Designing a minibinder against the co-chaperone HscB homolog

The target is the co-chaperone protein HscB homolog from Myxococcota: MERASSSNDAFGLLGLPAQFDLDPSVIEAAFFDKSKELHPDRFASAPAAERVAALSRSRALNDAYQTLKKPVARAEYLLARAGVTIGDNEQLDPAFLMEILELREELAEARVAKRTSEIEKLCAAMKARRKASLDSLPSLFEANDLSAIKTQLILLRYIDRYLEECDAALDED

The starting design is a minibinder of 74 residues: SPSYYRRLRRLYKLLQRLAESAGEEQQEEIQEAIEEFLENVQKAFGGDEGDEDEDEFEEFIRRVTRLIKRFQSQ

Predicted structure:
């Protein structure tokens, strides 16, 4: 395991190893343990500057938790630490993009026709693809294959936008 | 609307066919149009942007359509 070089990053704030494969319950427990050190009661008699610093640390701790508890956000954070960011102009395999357009066409057709069962089937299939993409991440991080991780995170953006349309379509019914 | 996505897939195929048949003089313009088309589609469906981007995207699609018609009339 790489030695943590910064105690003020999200993992360091929570006292967690800087890795993708973390149990959500472990992340939550770490947040709870750290939060009790910053409880307002501990600073009731402290100078104003000390109380402000405690509030700032408490906010940073919560932000770290919100980031690390979500697998996609955790993966993006780890990539950013390694110097890899995902911009809006990332090139995607054109074949995948055309497949997404075809899937969106199918969803739009089912939505206009009010075929709720078909909408649910399309959405379930895309949820399965989302799960497969997320399930691939632990081994990609173990291999330190940053390019493959980046590709999966880009794919997940399109998958998640499709699933948002799924939710909107089912809400209209 | 389903016709919207179908139109986008059709436009991409038309751009690819133009690239296959175009002379060297036109290749740079067509390849730039393909790259711009893919970039705009990616932004529209992968980005977290508001309704103003829909108007810009539709204007872009009209420009691609005019480019295709121009080359088909030559």
């Amino acid at each position: 395991m790489e030695r943590a070089s910064s105690s003020n990053d999200a993992f360091g704030l929570l006292g967690l190893p800087a890795q993708f494969d973390l149990d959500p319950s472990v992340i939550e427990a770490a947040f709870f343990d750290k939060s009790k050190e910053l409880h307002p009661d501990r600073f009731a008699s402290a100078p104003a500057a000390e109380r402000v610093a405690a509030l700032s640390r408490s906010r940073a701790l919560n932000d770290a938790y919100q980031t690390l508890k979500k697998p996609v956000a955790r993966a993006e954070y780890l990539l950013a630490r390694a110097g890899v960011t995902i911009g809006d102009n990332e090139q995607l395999d054109p074949a995948f993009l055309m497949e997404i357009l075809e899937l969106r066409e199918e969803l739009a057709e089912a939505r206009v026709a009010k075929r709720t069962s078909e909408i649910e089937k399309l959405c379930a299939a895309m949820k399965a693809r989302r799960k497969a993409s997320l399930d691939s991440l632990p081994s990609l991080f173990e291999a330190n294959d940053l390019s493959a991780i980046k590709t999966q995170l880009i794919l997940l953006r399109y998958i998640d936008r499709y699933l948002e349309e799924c939710d909107a379509a089912l809400d209209e019914d | 609307s389903p016709s919207y996505y179908r139109r986008l897939r059709r436009l991409y195929k038309l751009l690819q066919r133009l690239a296959e048949s175009a002379g060297e003089e036109q290749q740079e313009e067509i390849q730039e149009a393909i790259e711009e088309f893919l970039e705009n589609v990616q932004k529209a469906f992968g980005g977290d942007e508001g309704d103003e981007d829909e108007d810009e995207f539709e204007e872009f699609i009209r420009r691609v359509t005019r480019l295709i018609k121009r080359f088909q009339s030559q």

All structures and outcomes here are computed predictions, and none is an experimental measurement.

What happens when the binder takes the swaps S1L, E39I and E49Y?

Result: The prediction is about level with the starting design, which remains the current lead. Binder S1 at the chain's start, E39 in helix 2 and E49 in a loop only graze the target, at A108, N89 and D88/R161 respectively. Their replacements make no lasting contact, so there seems to be little to lose.

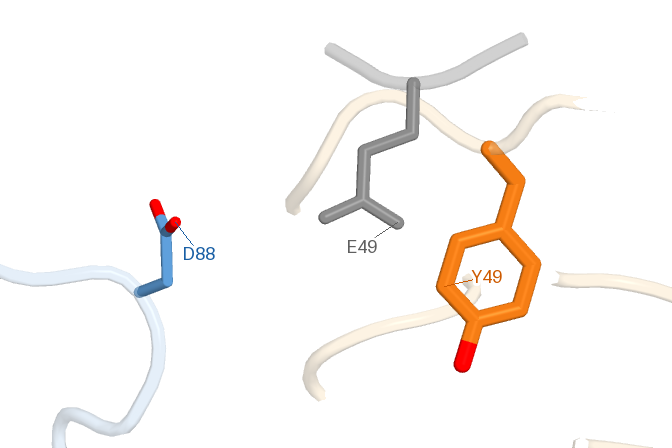
Binder swap E49Y near target D88, with the old side chain in gray, the new one in orange and target residues in blue. Only one of the repeated predictions is pictured each time, with dashes for its possible hydrogen bonds; the text goes by what most predictions agree on, which may be fewer bonds.

How does the binder fare with R9P in helix 1, F45L in helix 2 and I61Q in helix 3?

Result: This variant comes out far behind in the prediction. Binder R9 lies against target L101 and E102 and forms a salt bridge with E105; proline keeps only L101. Nearby, binder R6 also loses its bridge to E105. L45 touches the same target residues as F45, and position 61 stays off the interface. Lost charge pairing and a proline inside a helix are plausible causes, though the polar Q61 might also disturb the binder's fold.

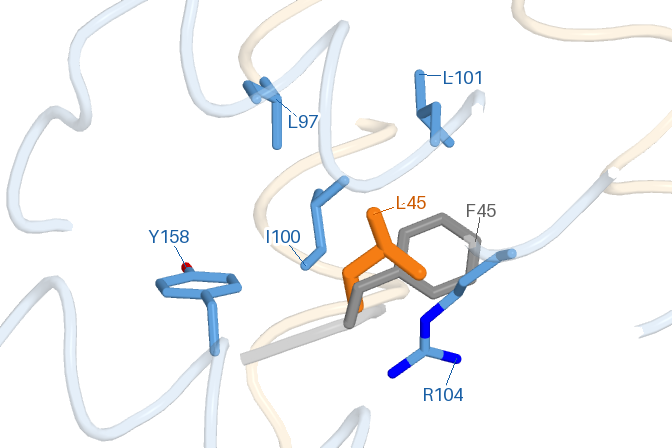
Binder swap F45L with target L97, I100, L101, R104 and Y158.

What do P2S, R9L, G46Q and E49K do together?

Result: They are expected to hurt greatly, and the binder cannot be placed on the target with confidence. In the current lead, P2 rests on target A108 and E109, while G46 and E49 are marginal. Leucine cannot reproduce the salt bridge from binder R9 to target E105, which may matter, but there are no reliable new contacts to examine.

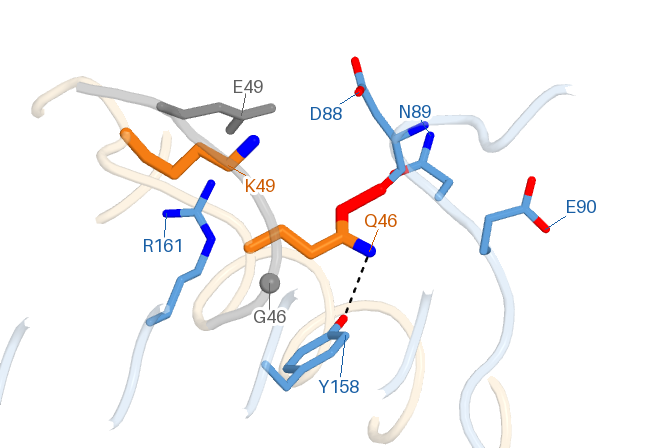
Binder swaps G46Q and E49K with target D88, N89, E90, Y158 and R161.

What follows from S1R, R6I and Y12T, in and just before helix 1?

Result: The swaps are predicted to destabilize the complex severely, leaving no dependable binding position. Binder R6 pairs with target E105 and E109, and Y12 covers target M98. Isoleucine removes the charge and threonine removes the ring, and both are β-branched residues that suit helices less well. Any of these effects could contribute.

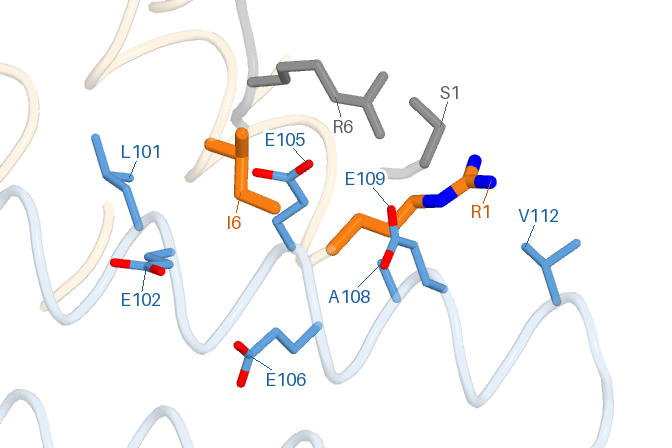
Binder swaps R6I and S1R, laid onto the earlier design's pose, with target L101, E102, E105, E106, A108, E109 and V112.

Where do R6L in helix 1 and E39S, A44I and F45R in helix 2 leave the design?

Result: It lands far behind in the prediction, and how it would sit on the target is uncertain. Again the binder gives up the charge of R6. Its F45, which nestles against target L101, R104 and Y158, becomes a positive residue at a largely nonpolar site beside a target arginine. Both changes look costly, although neither is tested alone.

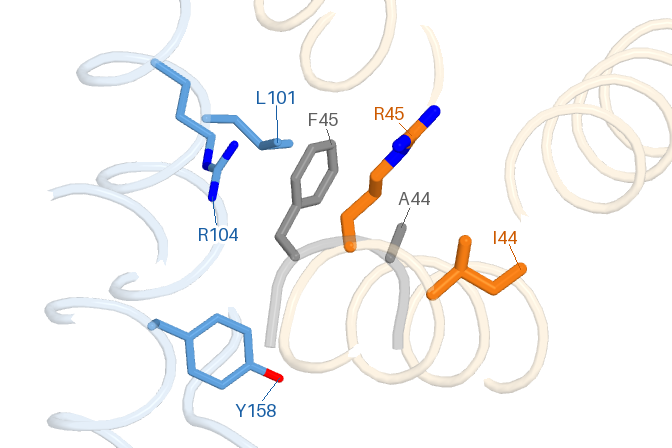
Binder swaps F45R and A44I, laid onto the earlier design's pose, with target L101, R104 and Y158.

What is the effect of R9W, L38M, D48E and E49K?

Result: This set is expected to hurt badly, and no trustworthy arrangement of the complex emerges. Binder L38 touches target P94 in the current lead, while loop residues D48 and E49 only skim the surface. Tryptophan at binder position 9 offers bulk but no charge for target E105. Proline, leucine and tryptophan there all accompany large setbacks, suggesting that the arginine matters, although other swaps are always present.

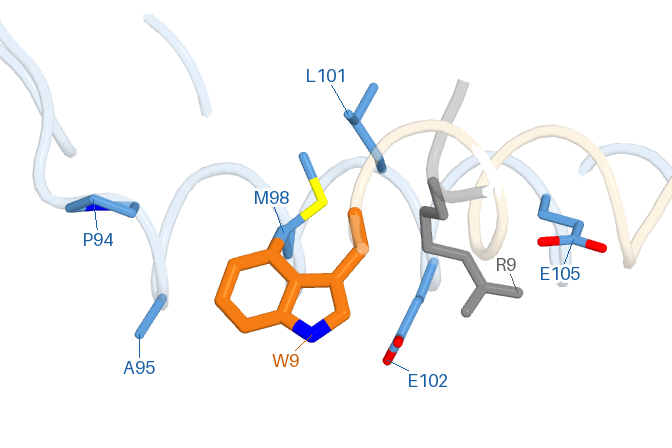
Binder swap R9W with target P94, A95, M98, L101, E102 and E105.

What happens with E39A and Q42R in helix 2 and G47T in the following loop?

Result: The variant comes out ahead in the prediction and becomes the current lead, carrying all three swaps forward. Binder Q42 hydrogen bonds to the backbone of target E90 and L92. R42 instead hydrogen bonds to N89 and lies along N89, Q91 and L97. The backbone of binder A39 also bonds to N89, while T47 adds contact with target D88 and keeps the backbone bond to R161. Binder D48 gains a salt bridge with R161 too. A long, positive side chain plausibly suits this acidic target loop, but the credit belongs to the group.

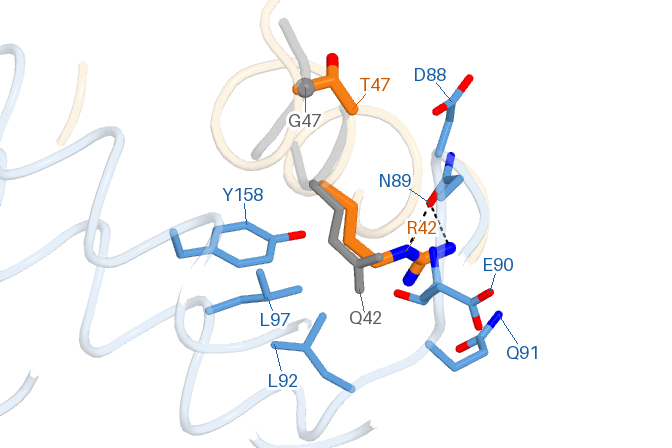
Binder swaps Q42R and G47T with target D88, N89, E90, Q91, L92, L97 and Y158.

How do F37Y, R42N and F45P, all in helix 2, compare with the current lead?

Result: They are predicted to destabilize the complex. The binder shifts, and its N42 meets target R104, R157, Y158 and R161, leaving the N89 loop that arginine holds. Binder P45 loses the phenylalanine's contacts with target L101, R104 and Y158, and position 37 remains peripheral. The new hydrogen bonds apparently do not repay the lost packing, and proline may also distort the helix.

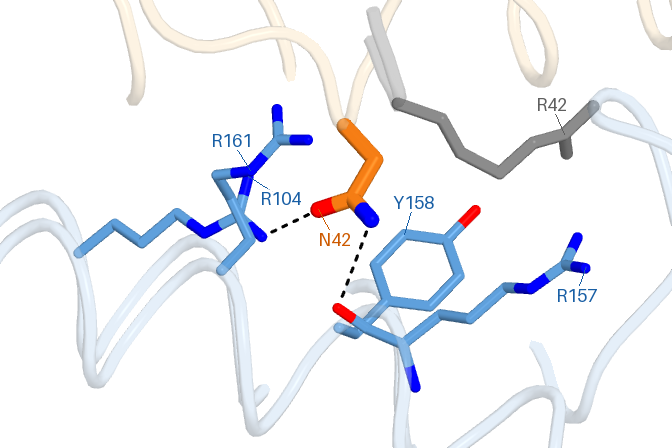
Binder swap R42N, with the old binder laid onto the new pose, beside target R104, R157, Y158 and R161.

What comes of P2F and Y5D in helix 1 with R42Y and G46W in helix 2?

Result: The prediction puts this variant far behind. Binder Y5 spans target L101, R104, E105 and A108; aspartate keeps L101 and forms a salt bridge with R104, but covers much less. Binder F2 loses the proline's contacts with target E109 and V112, and Y42 lets go of N89. W46 does add packing against target R157, Y158 and R161, yet new contacts evidently do not guarantee a better design.

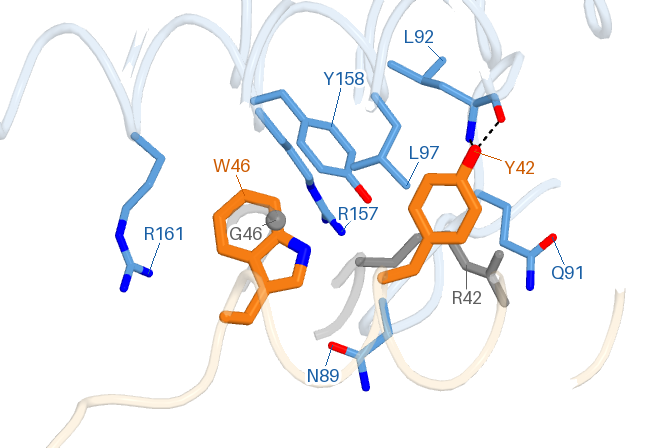
Binder swaps R42Y and G46W with target N89, Q91, L92, L97, R157, Y158 and R161.

What about L8I, A39G and G46F?

Result: Predicted binding is essentially unchanged, and the swaps are not kept. Binder F46 settles against target R157, Y158 and R161, which glycine hardly reaches. However, binder I8 only brushes target L101, where leucine sits snugly. G39 retains the bond to target N89, as a backbone interaction can. Gains and losses may cancel, or each may be small.

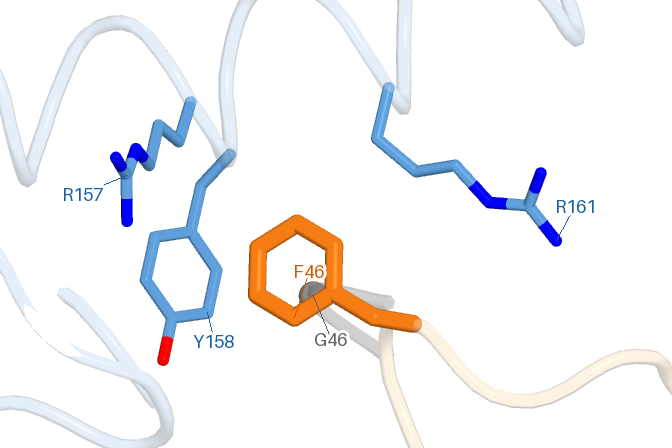
Binder swap G46F, with the old binder laid onto the new pose, beside target R157, Y158 and R161.

How does the binder respond to F45L and G46L at the end of helix 2, with D48P and E49P in the loop?

Result: These swaps are expected to help, and all four enter the current lead. Binder L45 keeps target L101, R104 and Y158, adds I100 and makes a backbone hydrogen bond with R104. L46 packs against target R157 and Y158. The prolines scarcely meet the target, and the salt bridge from binder D48 to target R161 disappears. The leucines probably fill the nonpolar surface better, while the prolines may stiffen the loop. F45L also appears in the earlier setback with R9P and I61Q, a reminder that a group's outcome cannot judge each member.

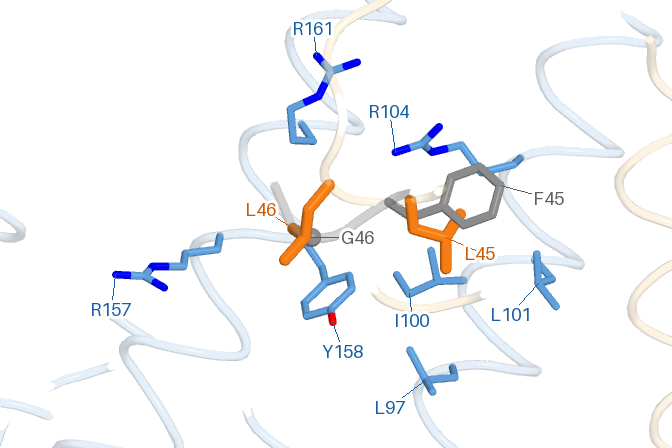
Binder swaps F45L and G46L with target L97, I100, L101, R104, R157, Y158 and R161.

What do Y5L, R42A, K43D and P48L bring?

Result: Together they are predicted to destabilize the complex substantially. Binder L5 preserves the tyrosine's packing but cannot make its hydrogen bond to target R104. In the current lead, R42 bonds to target N89 and the E90 backbone and touches Q91, L92, L97 and Y158; alanine reaches only L97. Binder D43 makes no stable contact, and L48 adds one with target R161. Losing the arginine's reach is a likely contributor.

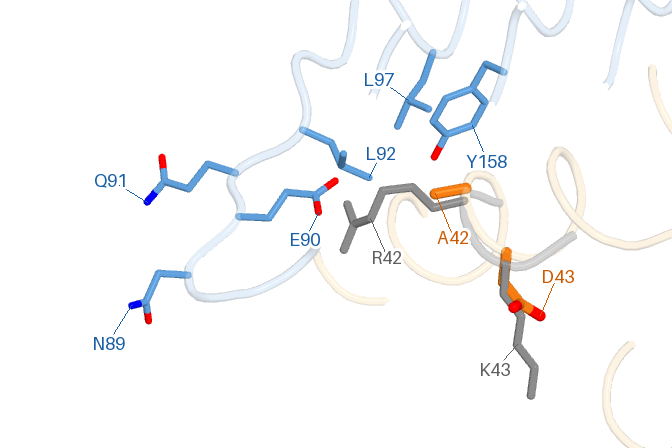
Binder swaps R42A and K43D with target N89, E90, Q91, L92, L97 and Y158.

What happens when P2A is combined with E52L and E58W?

Result: The variant is expected neither to help nor to hurt, so the current lead stands. Binder A2 keeps the proline's contact with target A108 but loses E109. Positions 52, in the loop, and 58, in helix 3, stay clear of the target, so their new nonpolar side chains add no interface.

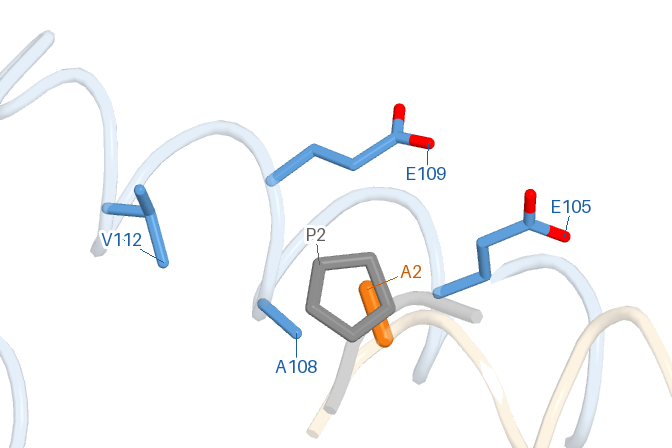
Binder swap P2A with target E105, A108, E109 and V112.

And when P2A comes with A44V and P49E?

Result: The prediction is again roughly a tie, and nothing is carried forward. Binder A2 now touches target E105 and E109, while position 44 remains out of contact. Binder E49 forms a salt bridge with target R111 but also approaches the negative E165, so attraction and repulsion may offset each other.

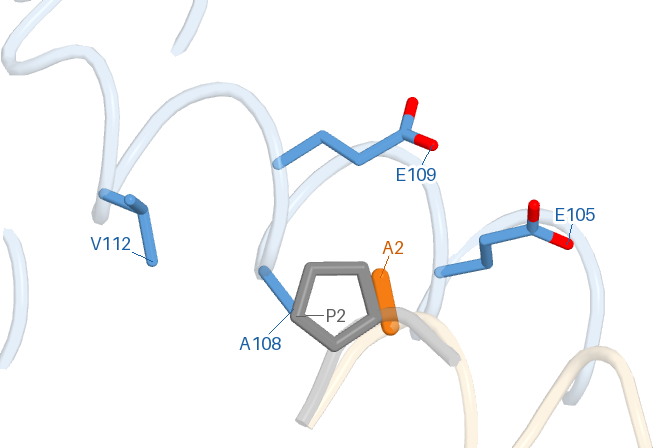
Binder swap P2A beside target E105, A108, E109 and V112.

How does P2A fare alongside E35Q and P49E?

Result: This variant draws about even in the prediction and is not adopted. Binder A2 touches target E109, and Q35 grazes target Q91 just as glutamate does. Binder E49 is again near target E165, this time without the bridge to R111. Since the outcome is similar, that bridge seems to count for little.

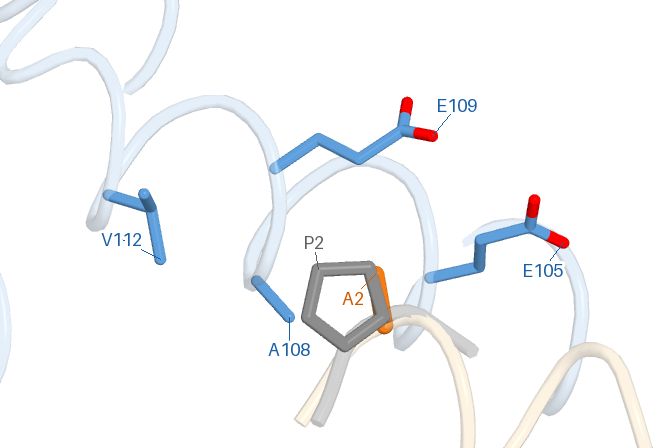
Binder swap P2A shown with target E105, A108, E109 and V112.

What is the outcome of R6Q, R42K and L45F?

Result: The variant comes out behind in the prediction. Binder Q6 loses the salt bridges to target E105 and E109. K42 keeps the hydrogen bonds to target N89 and E90 but no longer packs against N89 or Q91, and binder A39 loses its bond to N89. F45 retains the leucine's packing and adds target R161, but lacks the backbone bond to R104. The missing charge at position 6 is a reasonable suspect, though it is not isolated.

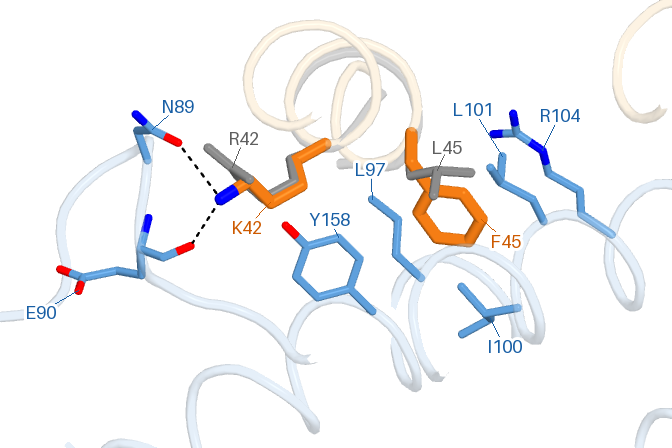
Binder swaps R42K and L45F with target N89, E90, L97, I100, L101, R104 and Y158.

The best design overall carries E39A, Q42R, F45L, G46L, G47T, D48P and E49P. It comes out far ahead of the starting design in the prediction, with a confidently modelled interface.

Its sequence is: SPSYYRRLRRLYKLLQRLAESAGEEQQEEIQEAIEEFLANVRKALLTPPGDEDEDEFEEFIRRVTRLIKRFQSQ

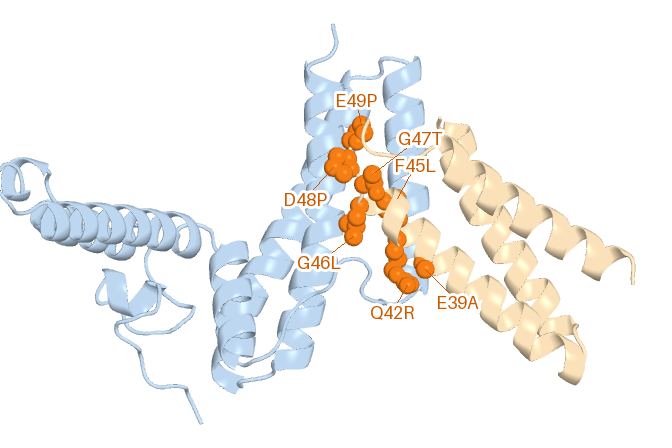
The whole final complex, with the target in pale blue, the binder in pale orange and side chains that differ from the start as orange spheres.

For this target, the predictions favor positive charge facing the acidic helix and nonpolar packing around L101, though the evidence comes from grouped swaps. In binder helix 1, that means arginines at 6 and 9 for target E105 and E109, and tyrosine at 5 to cover target L101 and hydrogen bond to R104. Binder L8, Y12, L38 and V41 supply packing against target P94, M98 and L101. In helix 2, the predictions favor arginine at 42 to reach the target's N89 loop, and leucines at 45 and 46 for target I100, L101, R104, R157 and Y158.

Binder position 2 tolerates alanine, and swaps away from the interface show no predicted benefit. The predictions argue against removing the charges at binder positions 6 and 9, replacing Y5 or R42, and putting proline at 9 or 45 or arginine at 45.